Client: The target is the LPP20 lipoprotein from Chryseobacterium.

Target sequence: MKKLFSVFVFVIILSCTKKEGTMVHEDGYYRFLTYGFPNVERDKLKDLISSQWKIKYENVAGCTVTQELMDSVRAENEKTDLALQKKYGKNWKEKYENDIQKALMKQVDIMDVLITNQMFRKELVSHQIEIDNVEKDAEELDRPDFYKVNIYKDHSTIAFTVNVDIKNRKVNLIK

Starting minibinder: MDDREDFMRWLFSQFASLFDPSGQEELKKELVRLMDFKEDNPEVTLAEIYEELAAFVSKLLARLSQ

The two are predicted to dock like this:
Amino acid sequence: MKKLFSVFVFVIILSCTKKEGTMVHEDGYYRFLTYGFPNVERDKLKDLISSQWKIKYENVAGCTVTQELMDSVRAENEKTDLALQKKYGKNWKEKYENDIQKALMKQVDIMDVLITNQMFRKELVSHQIEIDNVEKDAEELDRPDFYKVNIYKDHSTIAFTVNVDIKNRKVNLIK
Amino acid sequence: MDDREDFMRWLFSQFASLFDPSGQEELKKELVRLMDFKEDNPEVTLAEIYEELAAFVSKLLARLSQ
Repeated sequence: MKKLFSVFVFVIILSCTKKEGTMVHEDGYYRFLTYGFPNVERDKLKDLISSQWKIKYENVAGCTVTQELMDSVRAENEKTDLALQKKYGKNWKEKYENDIQKALMKQVDIMDVLITNQMFRKELVSHQIEIDNVEKDAEELDRPDFYKVNIYKDHSTIAFTVNVDIKNRKVNLIK
Repeated sequence: MDDREDFMRWLFSQFASLFDPSGQEELKKELVRLMDFKEDNPEVTLAEIYEELAAFVSKLLARLSQ
């Protein structure tokens, strides 16, 4: 019994020593594993910030999550975190989360300006877009708080585009 | 249309698809609570309301996935 178990343990030990590979994948990205229900897919600014850090999220399970899966995900993500600490420094996560939070807060500020703008309301009506179905992305232009914002008809088709000046609360339609 | 009501509908839409009707009811209650809090505290920004709502959603998802 112990002799066969010792052989099995030896194979496991060899597998562990072979796990010292790089955490960077072939596409140049680091990956954090996730499980459970997907997060909100409409926040393209969040995705943009993550890509600037060369970080992607990979969902490996939905509703059925075992303790073994949770332990494996934790272990893999700890390796990725250590690799990112080597690349960006020990406090990289705080800086990364701060970048994401700033981008999300700007998206709310953009929507506040858009909702109060009569031309924007008129364009939504002309494209048959309901206010609770507004899907947008935003690209910061040549100065702070000045954005090019695409308003989508569906997940992939742009209905119209506006420039948004948050500071002056101005919205201009782009042809 | 009421700009506040439309903004609340938009905020709700950012998270509603993550939940069944029971979870959506909890989300609606929290959204109303946060917007009422903002009305009583004018210095609170809409971005801060969004941050609090997102934190609530994360906690609710964690509870429902156990």

Consultant: All the structures and binding effects here are computed predictions, and none is a measurement.

Client: What does Arg9Tyr do in the binder's first helix?

Consultant: It is predicted to be harmful. The swap replaces a flexible, positive side chain with a neutral aromatic ring. Neither the starting design nor this variant has a reliable placement on the target, so the loss cannot be traced to a particular contact. The starting design remains the baseline.

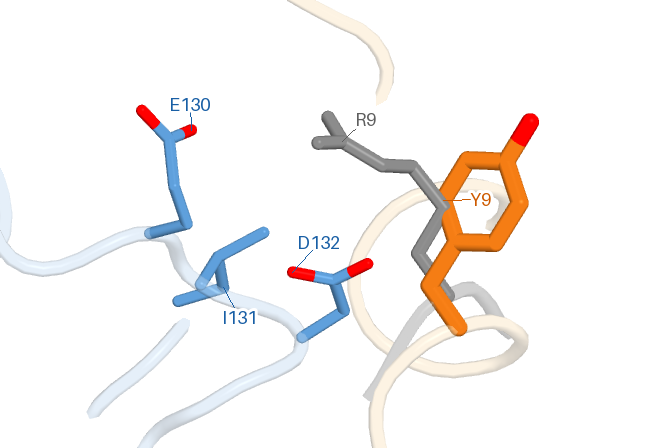
Arg9Tyr near target Glu130, Ile131 and Asp132, with the old side chain in gray, the new one in orange and the target's residues in blue. Here and below, any dashes link polar atoms that lie close in one sampled model; the text follows the consensus of the predictions, so the two can differ.

Client: And Trp10Leu, next door?

Consultant: Predicted affinity decreases. Leucine keeps this first-helix position hydrophobic but gives up a broad aromatic surface. That surface may matter, although both poses are too uncertain to show what it would touch. Trp10 stays.

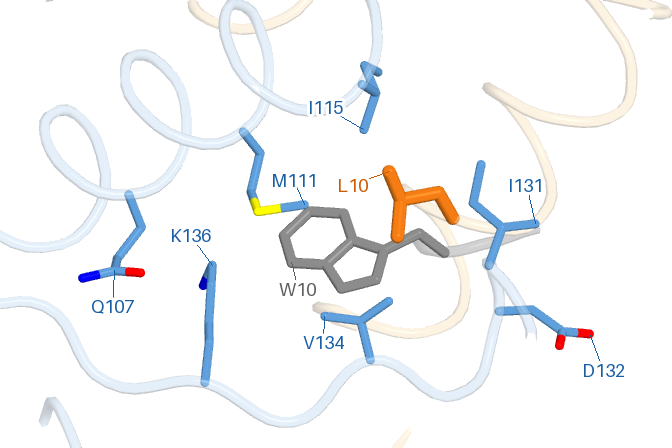
Trp10Leu, with target residues including Met111, Ile115 and Ile131.

Client: What about Arg9His/Leu46Trp/Ala47Ile together?

Consultant: The modelled interaction gets weaker. This variant removes most of the positive charge at binder position 9 and enlarges two neighboring side chains in the third helix. With no dependable pose and all the swaps made at once, none can be singled out, and none is kept.

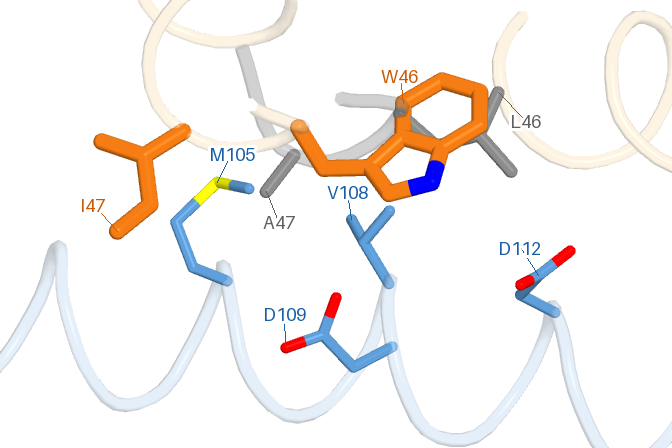
Leu46Trp and Ala47Ile, with target Met105, Val108, Asp109 and Asp112.

Client: How does Leu18Met fare?

Consultant: It is predicted to be harmless, with no real gain either. One hydrophobic side chain in the first helix gives way to a more flexible one of similar size. The binding pose is still unresolved, and the baseline keeps Leu18.

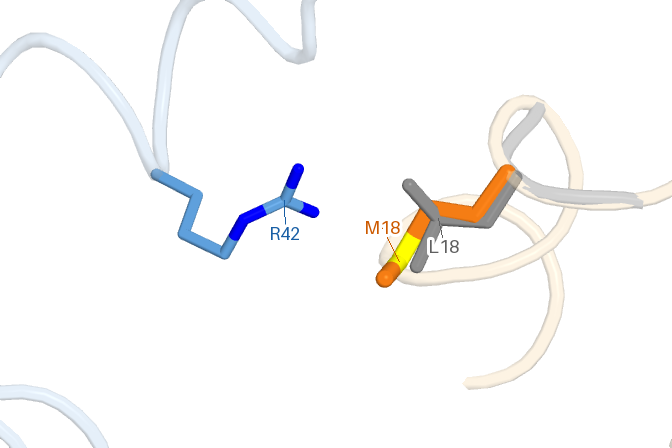
Leu18Met and target Arg42, with the old binder laid onto the new pose.

Client: And Asp3Glu, near the start of that helix?

Consultant: Predicted affinity is essentially unchanged. Glutamate carries the same negative charge on a slightly longer arm, and the binder still finds no definite position on the target. Asp3 is retained.

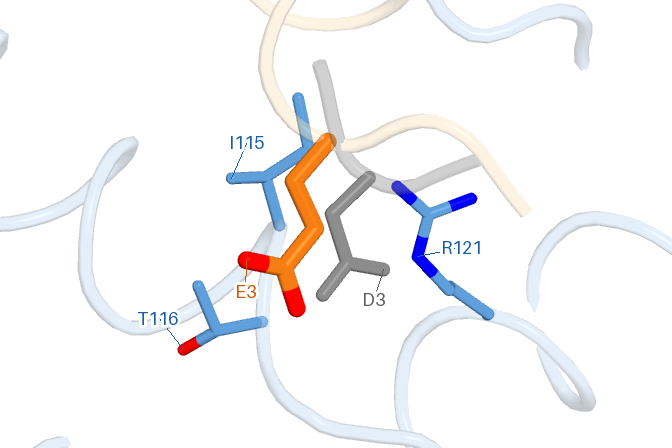
Asp3Glu, with target Ile115, Thr116 and Arg121.

Client: What happens with Arg9Glu?

Consultant: This swap is predicted to be harmful. It reverses the charge, and as with tyrosine, the result suggests that binder position 9 prefers a positive side chain. That is only an inference, because the pose remains uncertain. The baseline does not change.

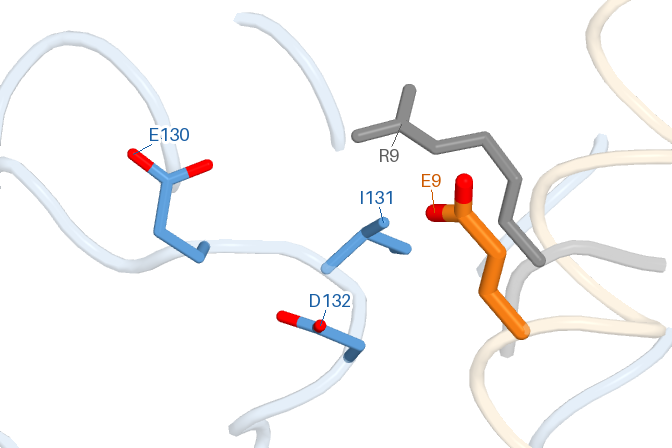
Arg9Glu, with target Glu130, Ile131 and Asp132.

Client: What does Glu51Ala do in the third helix?

Consultant: The modelled interaction gets stronger, and the binder now has a pose that can be interpreted. Ala51 only grazes the target's Gln101, so its own contact hardly explains the gain. Removing a long, charged side chain may let this helix settle against the target without the cost of stripping water from a carboxylate. This variant becomes the baseline.

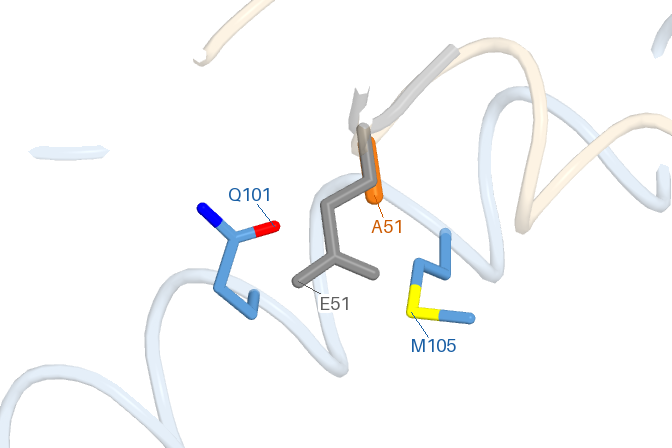
Glu51Ala, with target Gln101 and Met105.

Client: And Ala54Gly, a turn further along?

Consultant: Predicted affinity decreases, and the pose becomes unreliable again. Binder Ala54 has no consistent contact with the target, so no lost contact at that position accounts for this. Glycine makes a backbone more flexible and may destabilize the third helix. Ala54 stays.

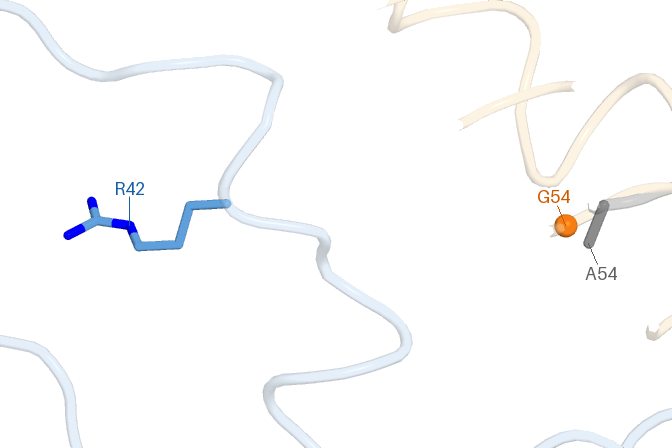
Ala54Gly, with target Arg42.

Client: Back in the first helix, what about Ser13Leu?

Consultant: It is predicted to be very harmful. In the baseline, Ser13 rests against the target's loop residue Asp132 and forms a hydrogen bond to its backbone. With leucine, the binder no longer has a convincing pose. Leucine lacks the hydroxyl and is much bulkier, so it probably suits this close, polar spot poorly. Serine is kept.

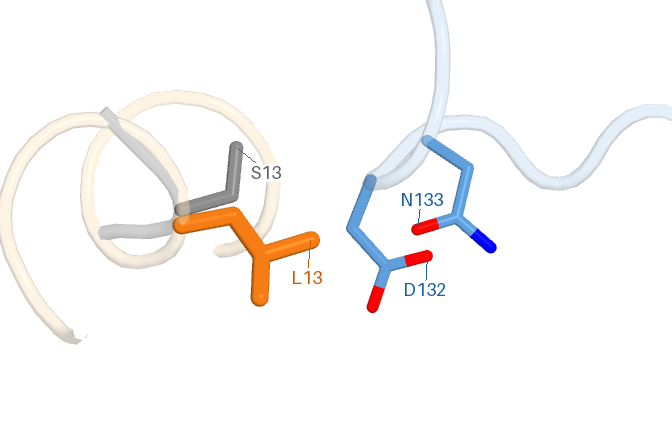
Ser13Leu and target Asp132 and Asn133, with the variant laid onto the earlier design's pose.

Client: How does Asp2Ser/Trp10Tyr/Glu48Gln compare?

Consultant: The combination is predicted to be helpful. Binder position 2, in the opening loop, goes from no lasting contact to brushing the target's Arg121. Where Trp10 lies against target Val108 and Met111, Tyr10 lies against Met111 and Ile115, still presenting a ring to a hydrophobic helix face. Position 48, in the third helix, only skims target Met105 in either form.

Other contacts shift too. Binder Phe7 moves from target Val108 to Thr116, while binder Leu46 and Ala47 close in on Val108. Binder Ser13 loses its hydrogen bond to the Asp132 backbone, so that bond is apparently dispensable. Better packing or the removal of negative charge could lie behind the gain, but no individual swap can take the credit. All three enter the baseline.

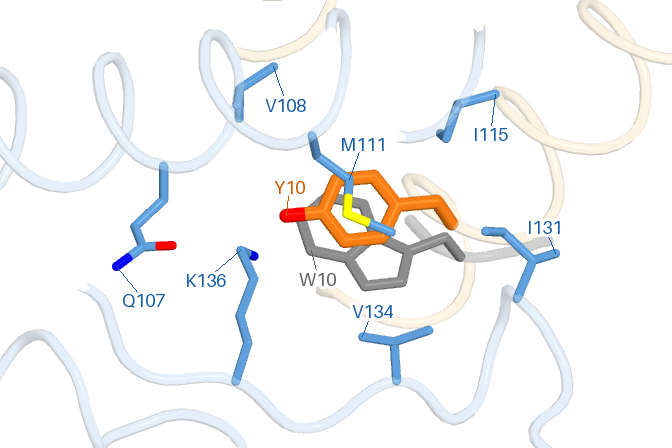
Trp10Tyr, with target residues including Val108, Met111 and Ile115.

Client: What does Asp6Met do?

Consultant: Predicted affinity increases greatly. In the first helix, Asp6 forms a salt bridge with the target's Arg121 and touches both that residue and Ile131. Met6 gives up the salt bridge, keeps touching both, and also reaches Ile115. A flexible, nonpolar side chain probably fits between these isoleucines and the hydrocarbon stem of the arginine better than a carboxylate does.

Elsewhere, the backbone of binder Met1 gains a hydrogen bond to target Arg121, binder Asp3 meets Thr116, and binder Tyr50 meets Met105. So a salt bridge can be worth trading away when its surroundings are largely hydrophobic. Met6 joins the baseline.

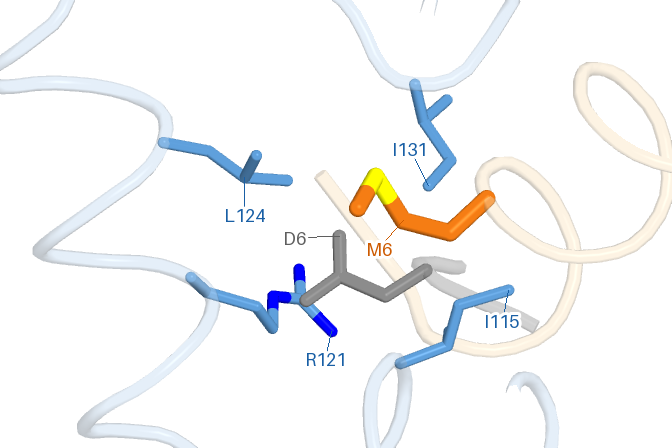
Asp6Met, with target Ile115, Arg121, Leu124 and Ile131.

Client: And Ser58Asp, in the third helix?

Consultant: The modelled interaction stays about as strong. Neither residue at binder position 58 makes a persistent contact with the target, which probably explains why the added charge is tolerated. Binder Tyr50 slips away from target Met105 without an evident cost. The baseline keeps Ser58.

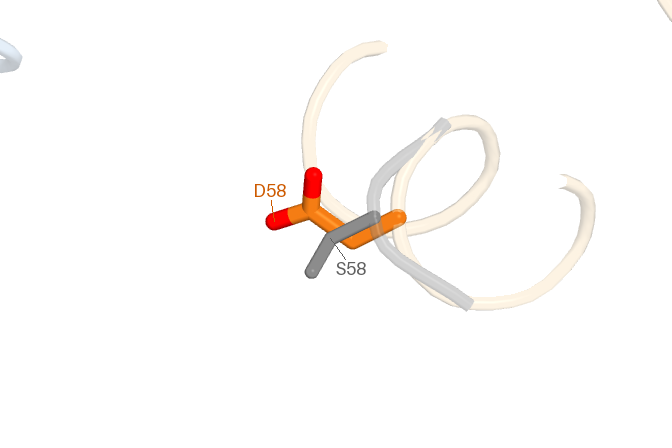
Ser58Asp, with no target residue close enough to be drawn.

Client: What about Arg9Lys?

Consultant: It is predicted to be harmless. In the baseline, Arg9 forms salt bridges with the target's Glu130 and Asp132 and lies along Ile131 and Asp132. Lys9 keeps that packing but loses the salt bridges, and the contact between binder Tyr50 and target Met105 also lapses.

Those particular bridges therefore seem unnecessary. A long, positive side chain near this acidic loop may be enough, which would fit the earlier results with tyrosine, glutamate and the histidine combination, though those arise on a different baseline. Lysine brings no advantage, so Arg9 remains.

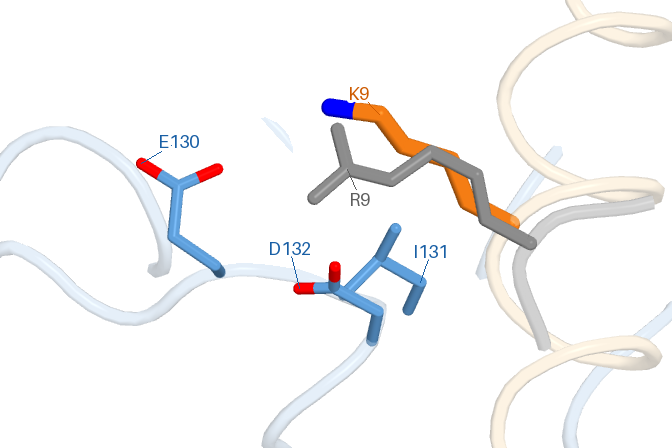
Arg9Lys, with target Glu130, Ile131 and Asp132.

Client: How does Phe7Lys fare in the same helix?

Consultant: Predicted affinity holds roughly level. Phe7 covers the target's Asp112, Ile115 and Thr116. Lys7 still lies against Ile115, lets go of Thr116 and forms a salt bridge with Asp112, while binder Tyr10 gains a hydrogen bond to target Lys136. The new polar interactions plausibly offset the lost ring packing, since this patch offers both a hydrophobic surface and a charge. Phe7 stays in the baseline.

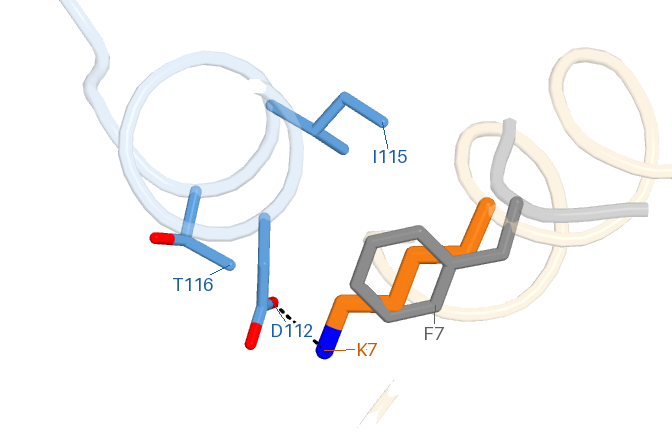
Phe7Lys, with target Asp112, Ile115 and Thr116.

Client: And Asp40Ala, in the second helix?

Consultant: There is little change in the modelled interaction. Binder position 40 does not engage the target consistently as either aspartate or alanine. Removing a negative charge is evidently not helpful in itself, and where the charge sits seems to matter. The swap is not carried forward.

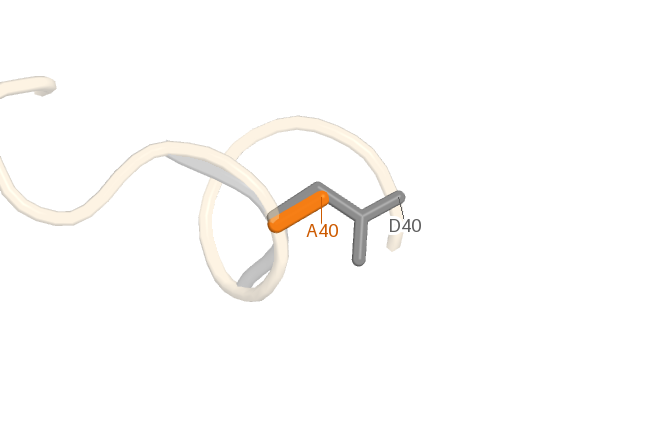
Asp40Ala, with no target residue near enough to be shown.

Client: What does Leu46Ile do?

Consultant: The swap is predicted to be harmless. From the third helix, both side chains rest on the target's Val108 and Asp112. They have the same size and similar hydrophobicity, so the different branching appears to matter little. Binder Tyr50 again loses touch with target Met105 at no clear cost. Leu46 is retained.

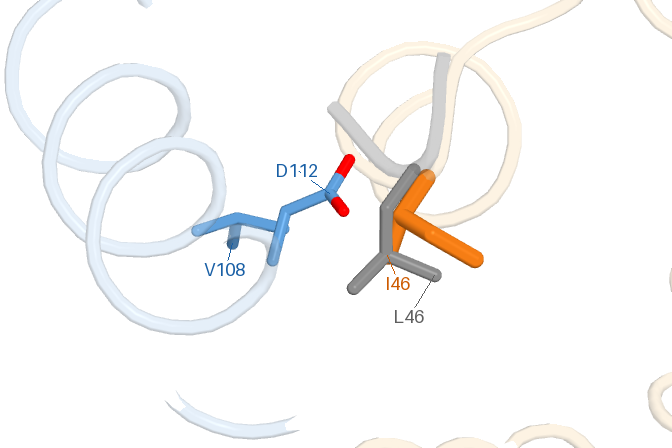
Leu46Ile, with target Val108 and Asp112.

Client: Which design comes out best overall?

Consultant: The baseline carrying Asp2Ser/Asp6Met/Trp10Tyr/Glu48Gln/Glu51Ala. Its predicted affinity is far higher than that of the starting design, and its interface is modelled with confidence.

Final sequence: MSDREMFMRYLFSQFASLFDPSGQEELKKELVRLMDFKEDNPEVTLAQIYAELAAFVSKLLARLSQ

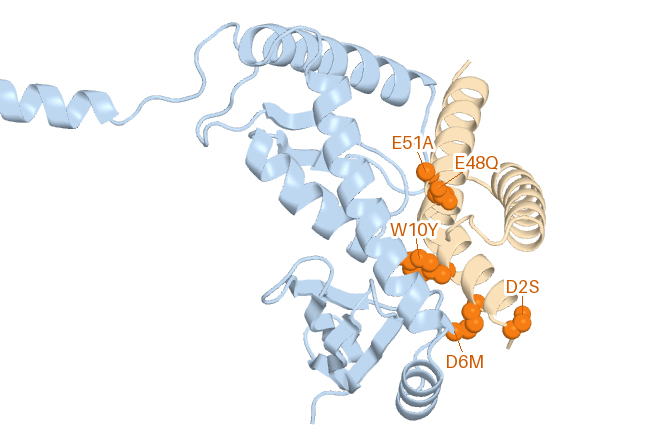
The whole final complex, with the target in pale blue, the binder in pale orange and the side chains that differ from the start as orange spheres.

Client: So what does this target want from a binder?

Consultant: The predictions favor a binder whose first and third helices cover the target's largely hydrophobic helix face from Leu104 to Thr116, with the first helix also reaching the loop from Glu130 to Asp132.

On the first helix, the clearest preference is for a flexible, nonpolar residue such as methionine at position 6, against target Ile115, Arg121 and Ile131. Position 10 appears to suit an aromatic ring, with tyrosine lying on target Met111 and Ile115. Position 9 favors arginine or lysine beside the acidic loop, and position 13 favors small, polar serine against target Asp132. Position 7 accepts either phenylalanine or lysine near target Asp112 and Ile115. Around the edges, the backbone of binder Met1 and the charge of binder Asp3 engage target Arg121, and binder Phe15 rests on target Arg42.

On the third helix, leucine or isoleucine serves at position 46, over target Val108. Binder Ala47 and Tyr50 cover target Met105 and Val108, though the Tyr50 contact with Met105 comes and goes. Position 51, also next to Met105, favors small, uncharged alanine. Positions 40 and 58 make no steady contact and tolerate the swaps tried.

The predictions argue against acidic residues at binder positions 6, 9 and 51, tyrosine at 9, leucine at 10, glycine at 54 and, most strongly, the bulk of leucine at 13.